A nanobody against the sulfurtransferase subunit TusB

A tyrosine stood out from one helix of the target, the halobacterial sulfurtransferase complex subunit TusB, with aliphatic and charged residues nearby. Binding was never measured; all structures and outcomes here were computed.

Target: MLYLIDEPMADIGLRTAAGDPEAVVVLLQDGVYLTPEIDADLYAVEKDVAVRGVDLPTEIESVSYDAVVELIVENEVKNFA

Starting nanobody: QVQLQESGGGLVQAGGSLRLSCAASGSISDFLFAGWYRQAPGKQRELVAVIFSDKTKYADSVKGRFTISRDNAKNTVYLQMDSLRPEDTAVYYCNALLYDDYEGPYWGQGTQVTVSS

Co-folded model of the target and the binder:
Amino acid sequence: MLYLIDEPMADIGLRTAAGDPEAVVVLLQDGVYLTPEIDADLYAVEKDVAVRGVDLPTEIESVSYDAVVELIVENEVKNFA
Amino acid sequence: QVQLQESGGGLVQAGGSLRLSCAASGSISDFLFAGWYRQAPGKQRELVAVIFSDKTKYADSVKGRFTISRDNAKNTVYLQMDSLRPEDTAVYYCNALLYDDYEGPYWGQGTQVTVSS
């Protein structure tokens, strides 16, 4: 399942994703400041990272909006943004 | 609760135009994601167009003929369909995610578009 996560709902969103062995997490907006410590595929929206000047850890991959659209189309989605 | 309602479908001759609308009710939040999908009888539902943030993406079969847009003040997403062809005949559905709405995604009930030759 795809989890879209912004900072305000991140505690609930990341706890939910941690219970899903197939979790894919996309951090967006202020959510890109987070460094989640869960066993999931972790992504951050590249434009949000760039405008905030965030240095992503190696475990979190930067992705374009086009790539996020493909993930939304291909997956069942839960929104925490 | 949030509901999506499509409108603007109908019967049109090939080469004609239609404008579909998808209005969200029950929320004041902006669209995070909105998409138009279509399903012809006996076929799988296919993506037509999406808007995510300020980015748009189109299926190859509609590029240059269809335009997705939104008006956040009206909580509405549009699909302008120009140069319509008989193969565009389908039920068109909108699908959306709203900011600060954790119950989505939502689907509309669909609007029929029929293009005659």

Both chains were numbered sequentially, without an antibody scheme, which made that tyrosine Y65. The binder's CDR2 lay against it, while CDR3 ran along target residues V77 to A81. Each design was made from, and compared with, the best binder so far, called the parent sequence.

In complex with the target, L98->T + Y102->N was predicted to reduce affinity greatly. In the parent's CDR3, L98 had made a backbone hydrogen bond to target N79, and Y102 had rested on target M9 and F80. The variant could not be placed reliably, perhaps because asparagine could not replace the ring's nonpolar surface.

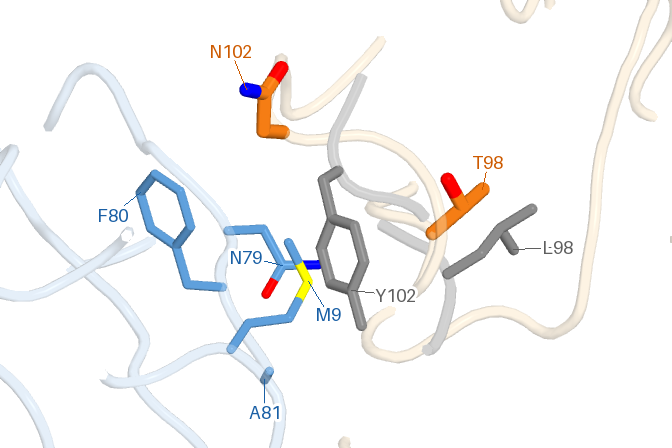
L98->T + Y102->N, with old side chains gray, new ones orange, and target M9, N79, F80 and A81 blue. The close-ups each come from a single predicted structure, whose polar contacts are dashed; the discussion ignores those that don't recur across predictions.

With L32->S + K55->R in place, modelled binding was far weaker than the parent's. S32 in CDR1 hydrogen-bonded to target N79, and R55 in CDR2 paired with target D66. However, binder D100 and D101 lost their backbone bonds to target A81 and N79, which may have outweighed those gains.

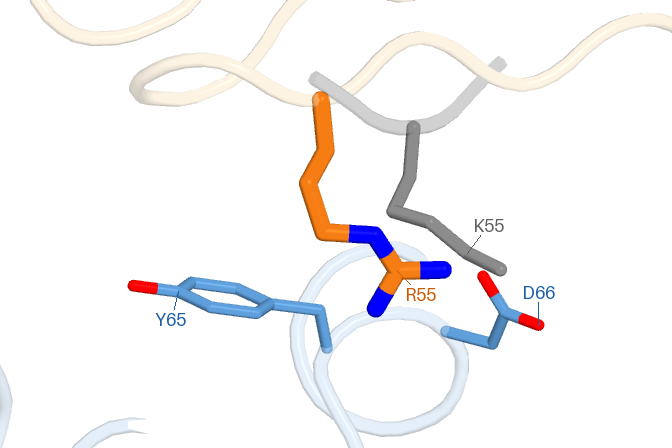
K55->R beside target Y65 and D66.

For S53->R + D54->E + P105->F, the computed result was a gain in binding. In CDR2, R53 formed a salt bridge with target D48 and a hydrogen bond to Y65, although position 54 lost its bridge to target K47. In CDR3, F105 covered target I72 and V77, where proline had only grazed V77. The ion pair or the added burial could have been responsible. This design became the parent sequence.

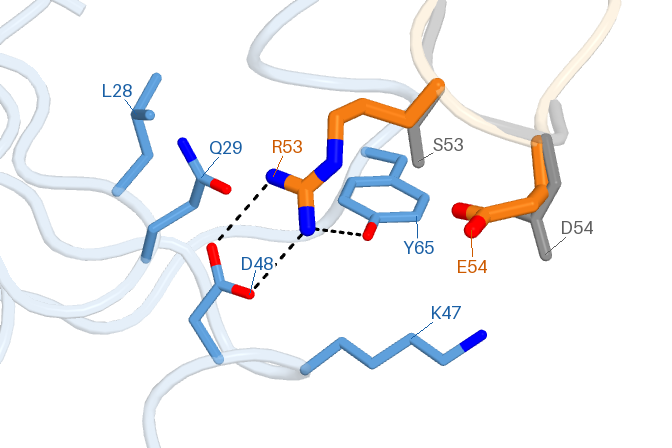
S53->R + D54->E near target K47, D48 and Y65.

Against that parent, K55->Y + L97->I was predicted to win on binding. Lysine had touched only target Y65, whereas tyrosine also lay across D66 and V69 and hydrogen-bonded to D66. In CDR3, I97 kept target V77 and added N79. Elsewhere, binder K57 paired with target D66, and binder Y99 bonded to target Q29. Both edits were carried forward, and in this new parent E54 bridged to target K47 and bonded to Y65.

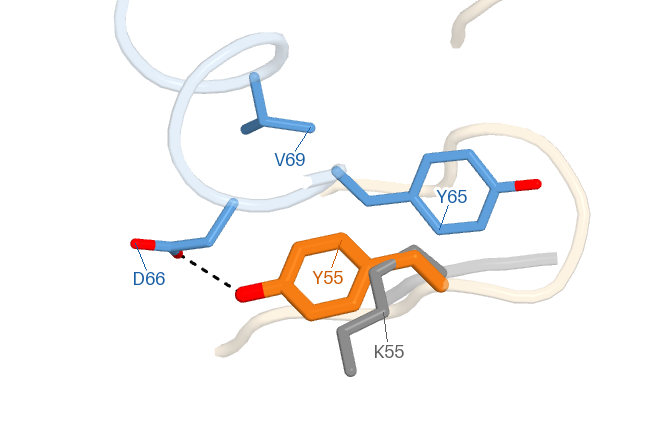
K55->Y with target Y65, D66 and V69.

When the binder took on E54->W + I97->S, its predicted engagement was severely impaired. Tryptophan found no stable contact in place of the glutamate's links to target K47 and Y65. Serine hydrogen-bonded to target N79 but left V77, so losses of both charge pairing and burial were plausible causes.

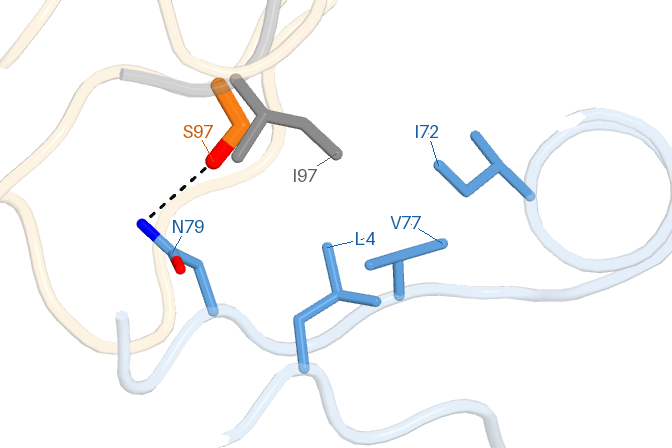
I97->S among target L4, I72, V77 and N79.

The CDR3 pair Y99->F + D101->Y was roughly neutral for predicted affinity, and the parent was retained. F99 traded a hydrogen bond to target Q29 for packing against Q29 and A81. Position 101 still held target N79 through a backbone bond, which probably explained its tolerance.

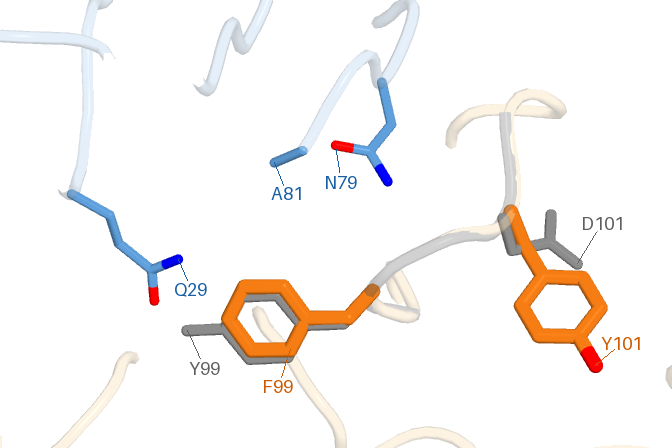
Y99->F + D101->Y near target Q29, N79 and A81.

With Y55->M + Y99->D + D100->T, computed binding was far weaker. Methionine preserved the tyrosine's packing but not its hydrogen bond to target D66, and D99 lost the bond to target Q29. T100 kept the backbone link to target A81, while binder E54 lost contact with Y65. No single edit could be blamed.

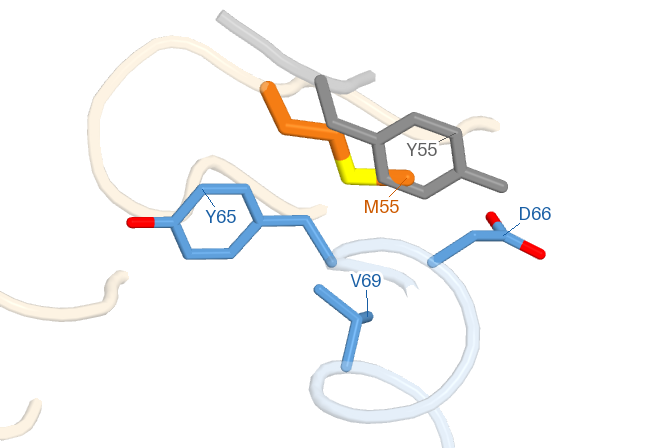
Y55->M beside target Y65, D66 and V69.

For E54->D + G104->N, the prediction was a loss of binding relative to the parent. Aspartate, one methylene shorter, scarcely reached target K47 and Y65, suggesting that length mattered in this parent. CDR3 position 104 stayed at the margin of the interface.

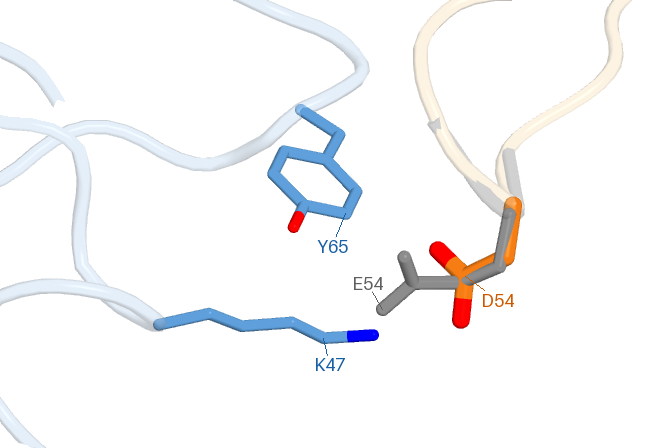
E54->D with target K47 and Y65.

Against the parent, F33->I + Y55->H + G104->I was expected to lose heavily. In CDR1, I33 kept target I72 but lost V73. H55 retained only target Y65, and I104 remained peripheral. Binder R53 and E54 also lost their salt bridges, suggesting a broad loosening of CDR2.

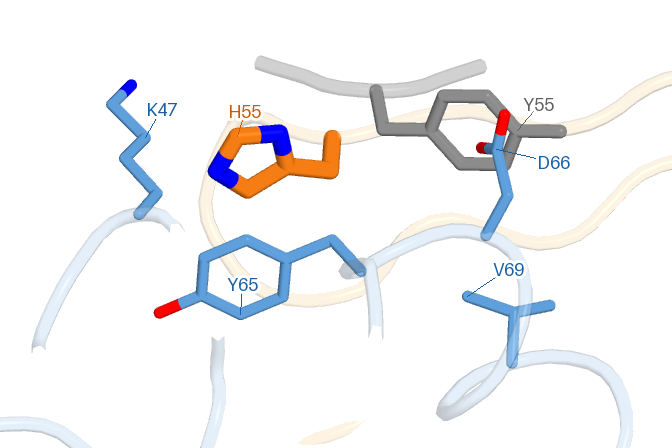
Y55->H near target K47, Y65, D66 and V69.

Once the binder carried L32->Y + I97->P + G104->R, modelled engagement was greatly impaired, and no dependable pose emerged. L32 and G104 had made only glancing contacts, but I97 had sat against target V77 and N79. Proline, which restricts the backbone and lacks an amide hydrogen, may have distorted the base of CDR3.

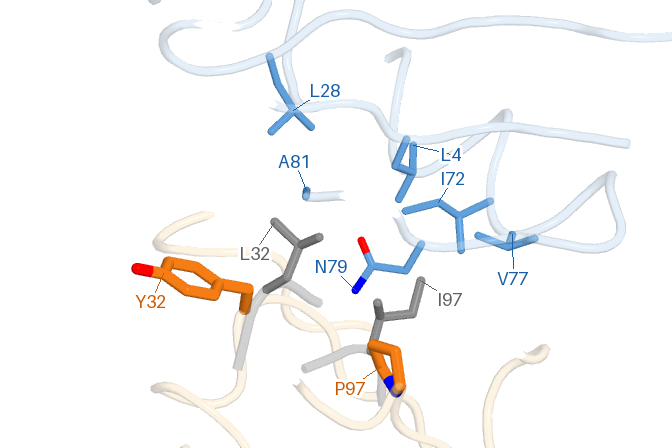
L32->Y + I97->P among target L4, L28, V77 and N79.

Y102->W + F105->Y was computed to lower affinity. W102 kept target M9 but exchanged F80 for I12. Y105 retained its packing and added a hydrogen bond to the backbone of target I72. Leaving F80, or stripping water from the new hydroxyl, may have cost more than that bond returned.

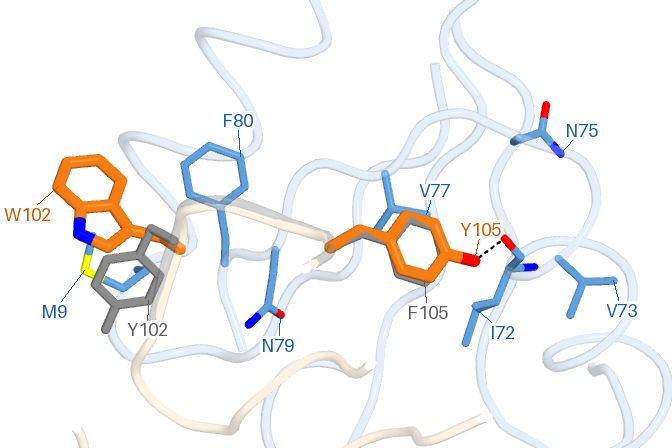
Y102->W + F105->Y with target M9, I72, V77 and F80.

With R53->K + E54->I + Y102->E in place, predicted binding was far weaker, and the binder's position was uncertain. The original residues had met target D48, K47 and the M9/F80 patch, respectively. Lysine conserved its charge, but isoleucine could form no salt bridge, and glutamate presumably suited the nonpolar patch poorly.

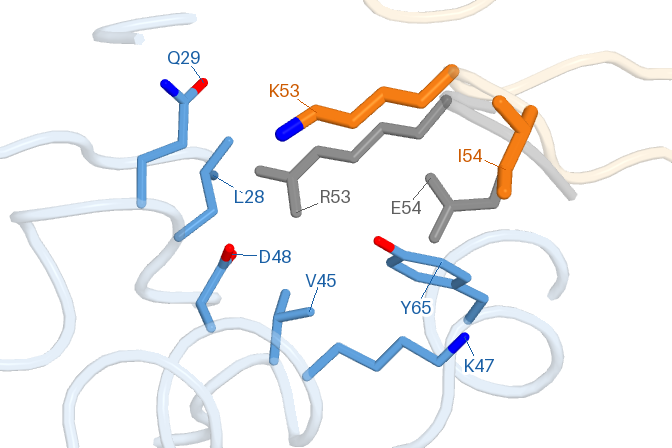
R53->K + E54->I, laid onto the parent's pose, near target K47, D48 and Y65.

For F33->L + R53->L, the modelled result was a large loss. L33 no longer reached target V73, and L53 lay against target Q29 and Y65 without the bridge to D48. Binder E54 and I97 also lost contacts. Hydrophobic character alone was apparently insufficient at one or both edited positions.

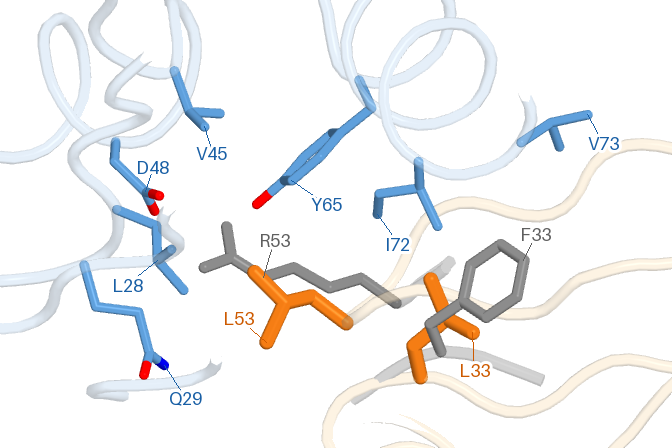
F33->L + R53->L with target Q29, D48, Y65, I72 and V73.

Compared with the parent, L32->I + F105->W was predicted to lose on binding. Position 32 stayed marginal, and W105 still covered target I72 and V77. Binder F52, however, lost target I72, and E54 its hydrogen bond to Y65, possibly because the larger ring shifted the fit.

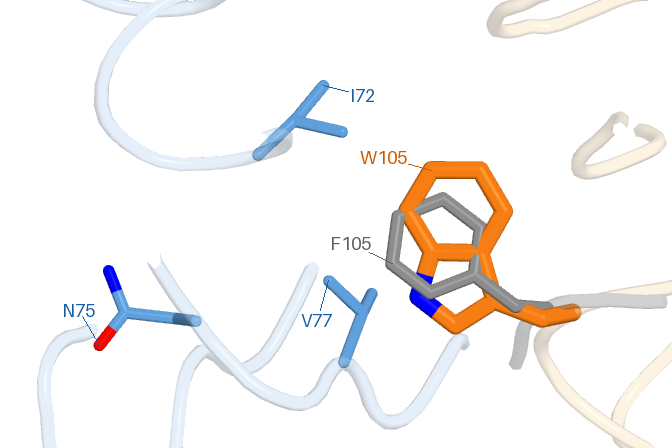
F105->W beside target I72, N75 and V77.

When the binder acquired F33->Y + E54->D + D101->Y, its expected engagement fell sharply, leaving no trustworthy pose. The edit at 101 had appeared in a neutral design and that at 54 in a weaker one. A hydroxyl where F33 had met the nonpolar target I72 and V73 may have added a penalty.

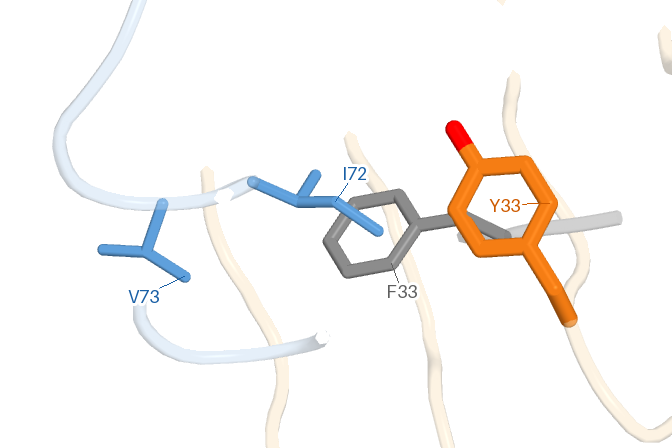
F33->Y with target I72 and V73.

F52->H + I97->L + Y99->E was predicted to be strongly affinity-reducing. F52 in CDR2 had spanned target Y65, V68, V69 and I72, but the smaller, more polar histidine kept only Y65. L97 lost target N79 and E99 lost target Q29, so all three could have contributed.

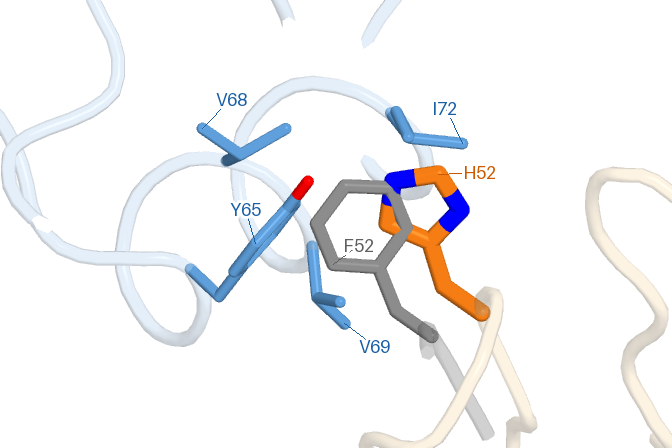
F52->H against target Y65, V68, V69 and I72.

With R53->N + I97->P + Y102->I, computed binding was far weaker, and the complex could not be modelled with confidence. The edits removed the charge facing target D48 and the ring on target M9 and F80, and again put proline beside target V77. Their effects could not be separated.

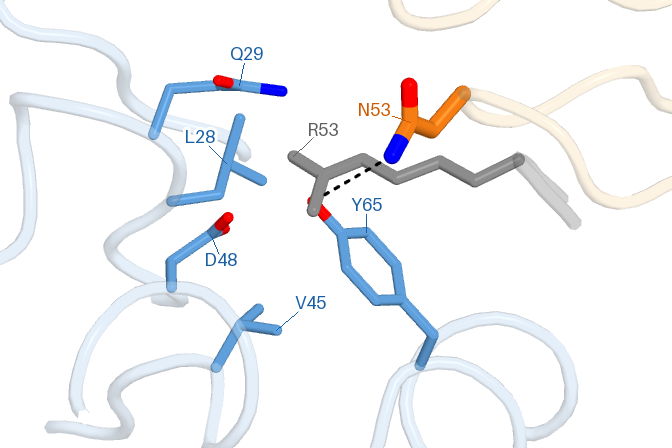
R53->N near target Q29, D48 and Y65.

For V50->L + Y55->H + D100->F, predicted binding was about level with the parent, which was kept. L50 in CDR2 still touched target V69, and F100 preserved the backbone bond to target A81. Here H55 held target Y65 and V69 and hydrogen-bonded to D66, suggesting that histidine could replace tyrosine in suitable surroundings.

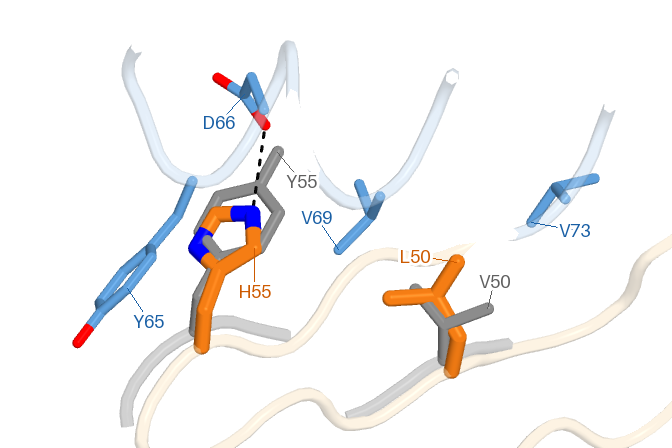
V50->L + Y55->H with target Y65, D66, V69 and V73.

The best design overall carried S53->R + D54->E + K55->Y + L97->I + P105->F and was predicted to bind far better than the starting nanobody.

Final nanobody: QVQLQESGGGLVQAGGSLRLSCAASGSISDFLFAGWYRQAPGKQRELVAVIFREYTKYADSVKGRFTISRDNAKNTVYLQMDSLRPEDTAVYYCNAILYDDYEGFYWGQGTQVTVSS

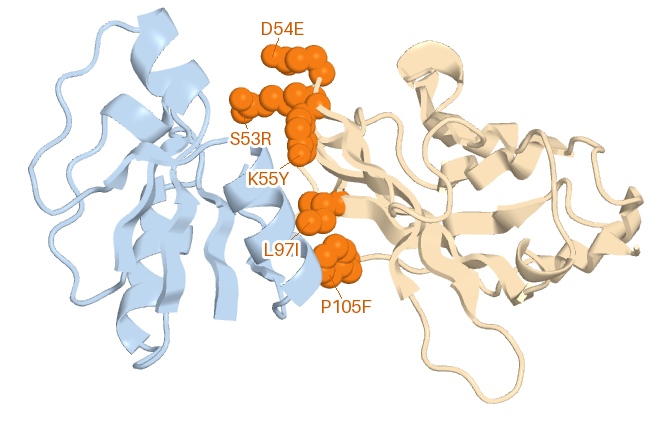
The final complex, with the target pale blue, the binder pale orange and the changed side chains as orange spheres.

The predictions favored a binder that covered the target's nonpolar surface: phenylalanines at 33, 52 and 105 along the Y65 helix, isoleucine at 97 against target V77 and N79, and tyrosine at 102 on target M9 and F80. Around Y65 they favored long, charged binder side chains, R53 and E54, opposite target D48 and K47, a hydrogen-bonding ring at 55 facing target D66, and K57 beside target D66 and E70. CDR3's backbone bonds to target N79 and A81 persisted in the best designs, while binder positions 99 to 101 accepted aromatic replacements. The changes to avoid, judged only from combined edits, were smaller or more polar residues on the nonpolar patches, tryptophan at 102 or 105, proline at 97, and shorter or uncharged residues at 53 and 54.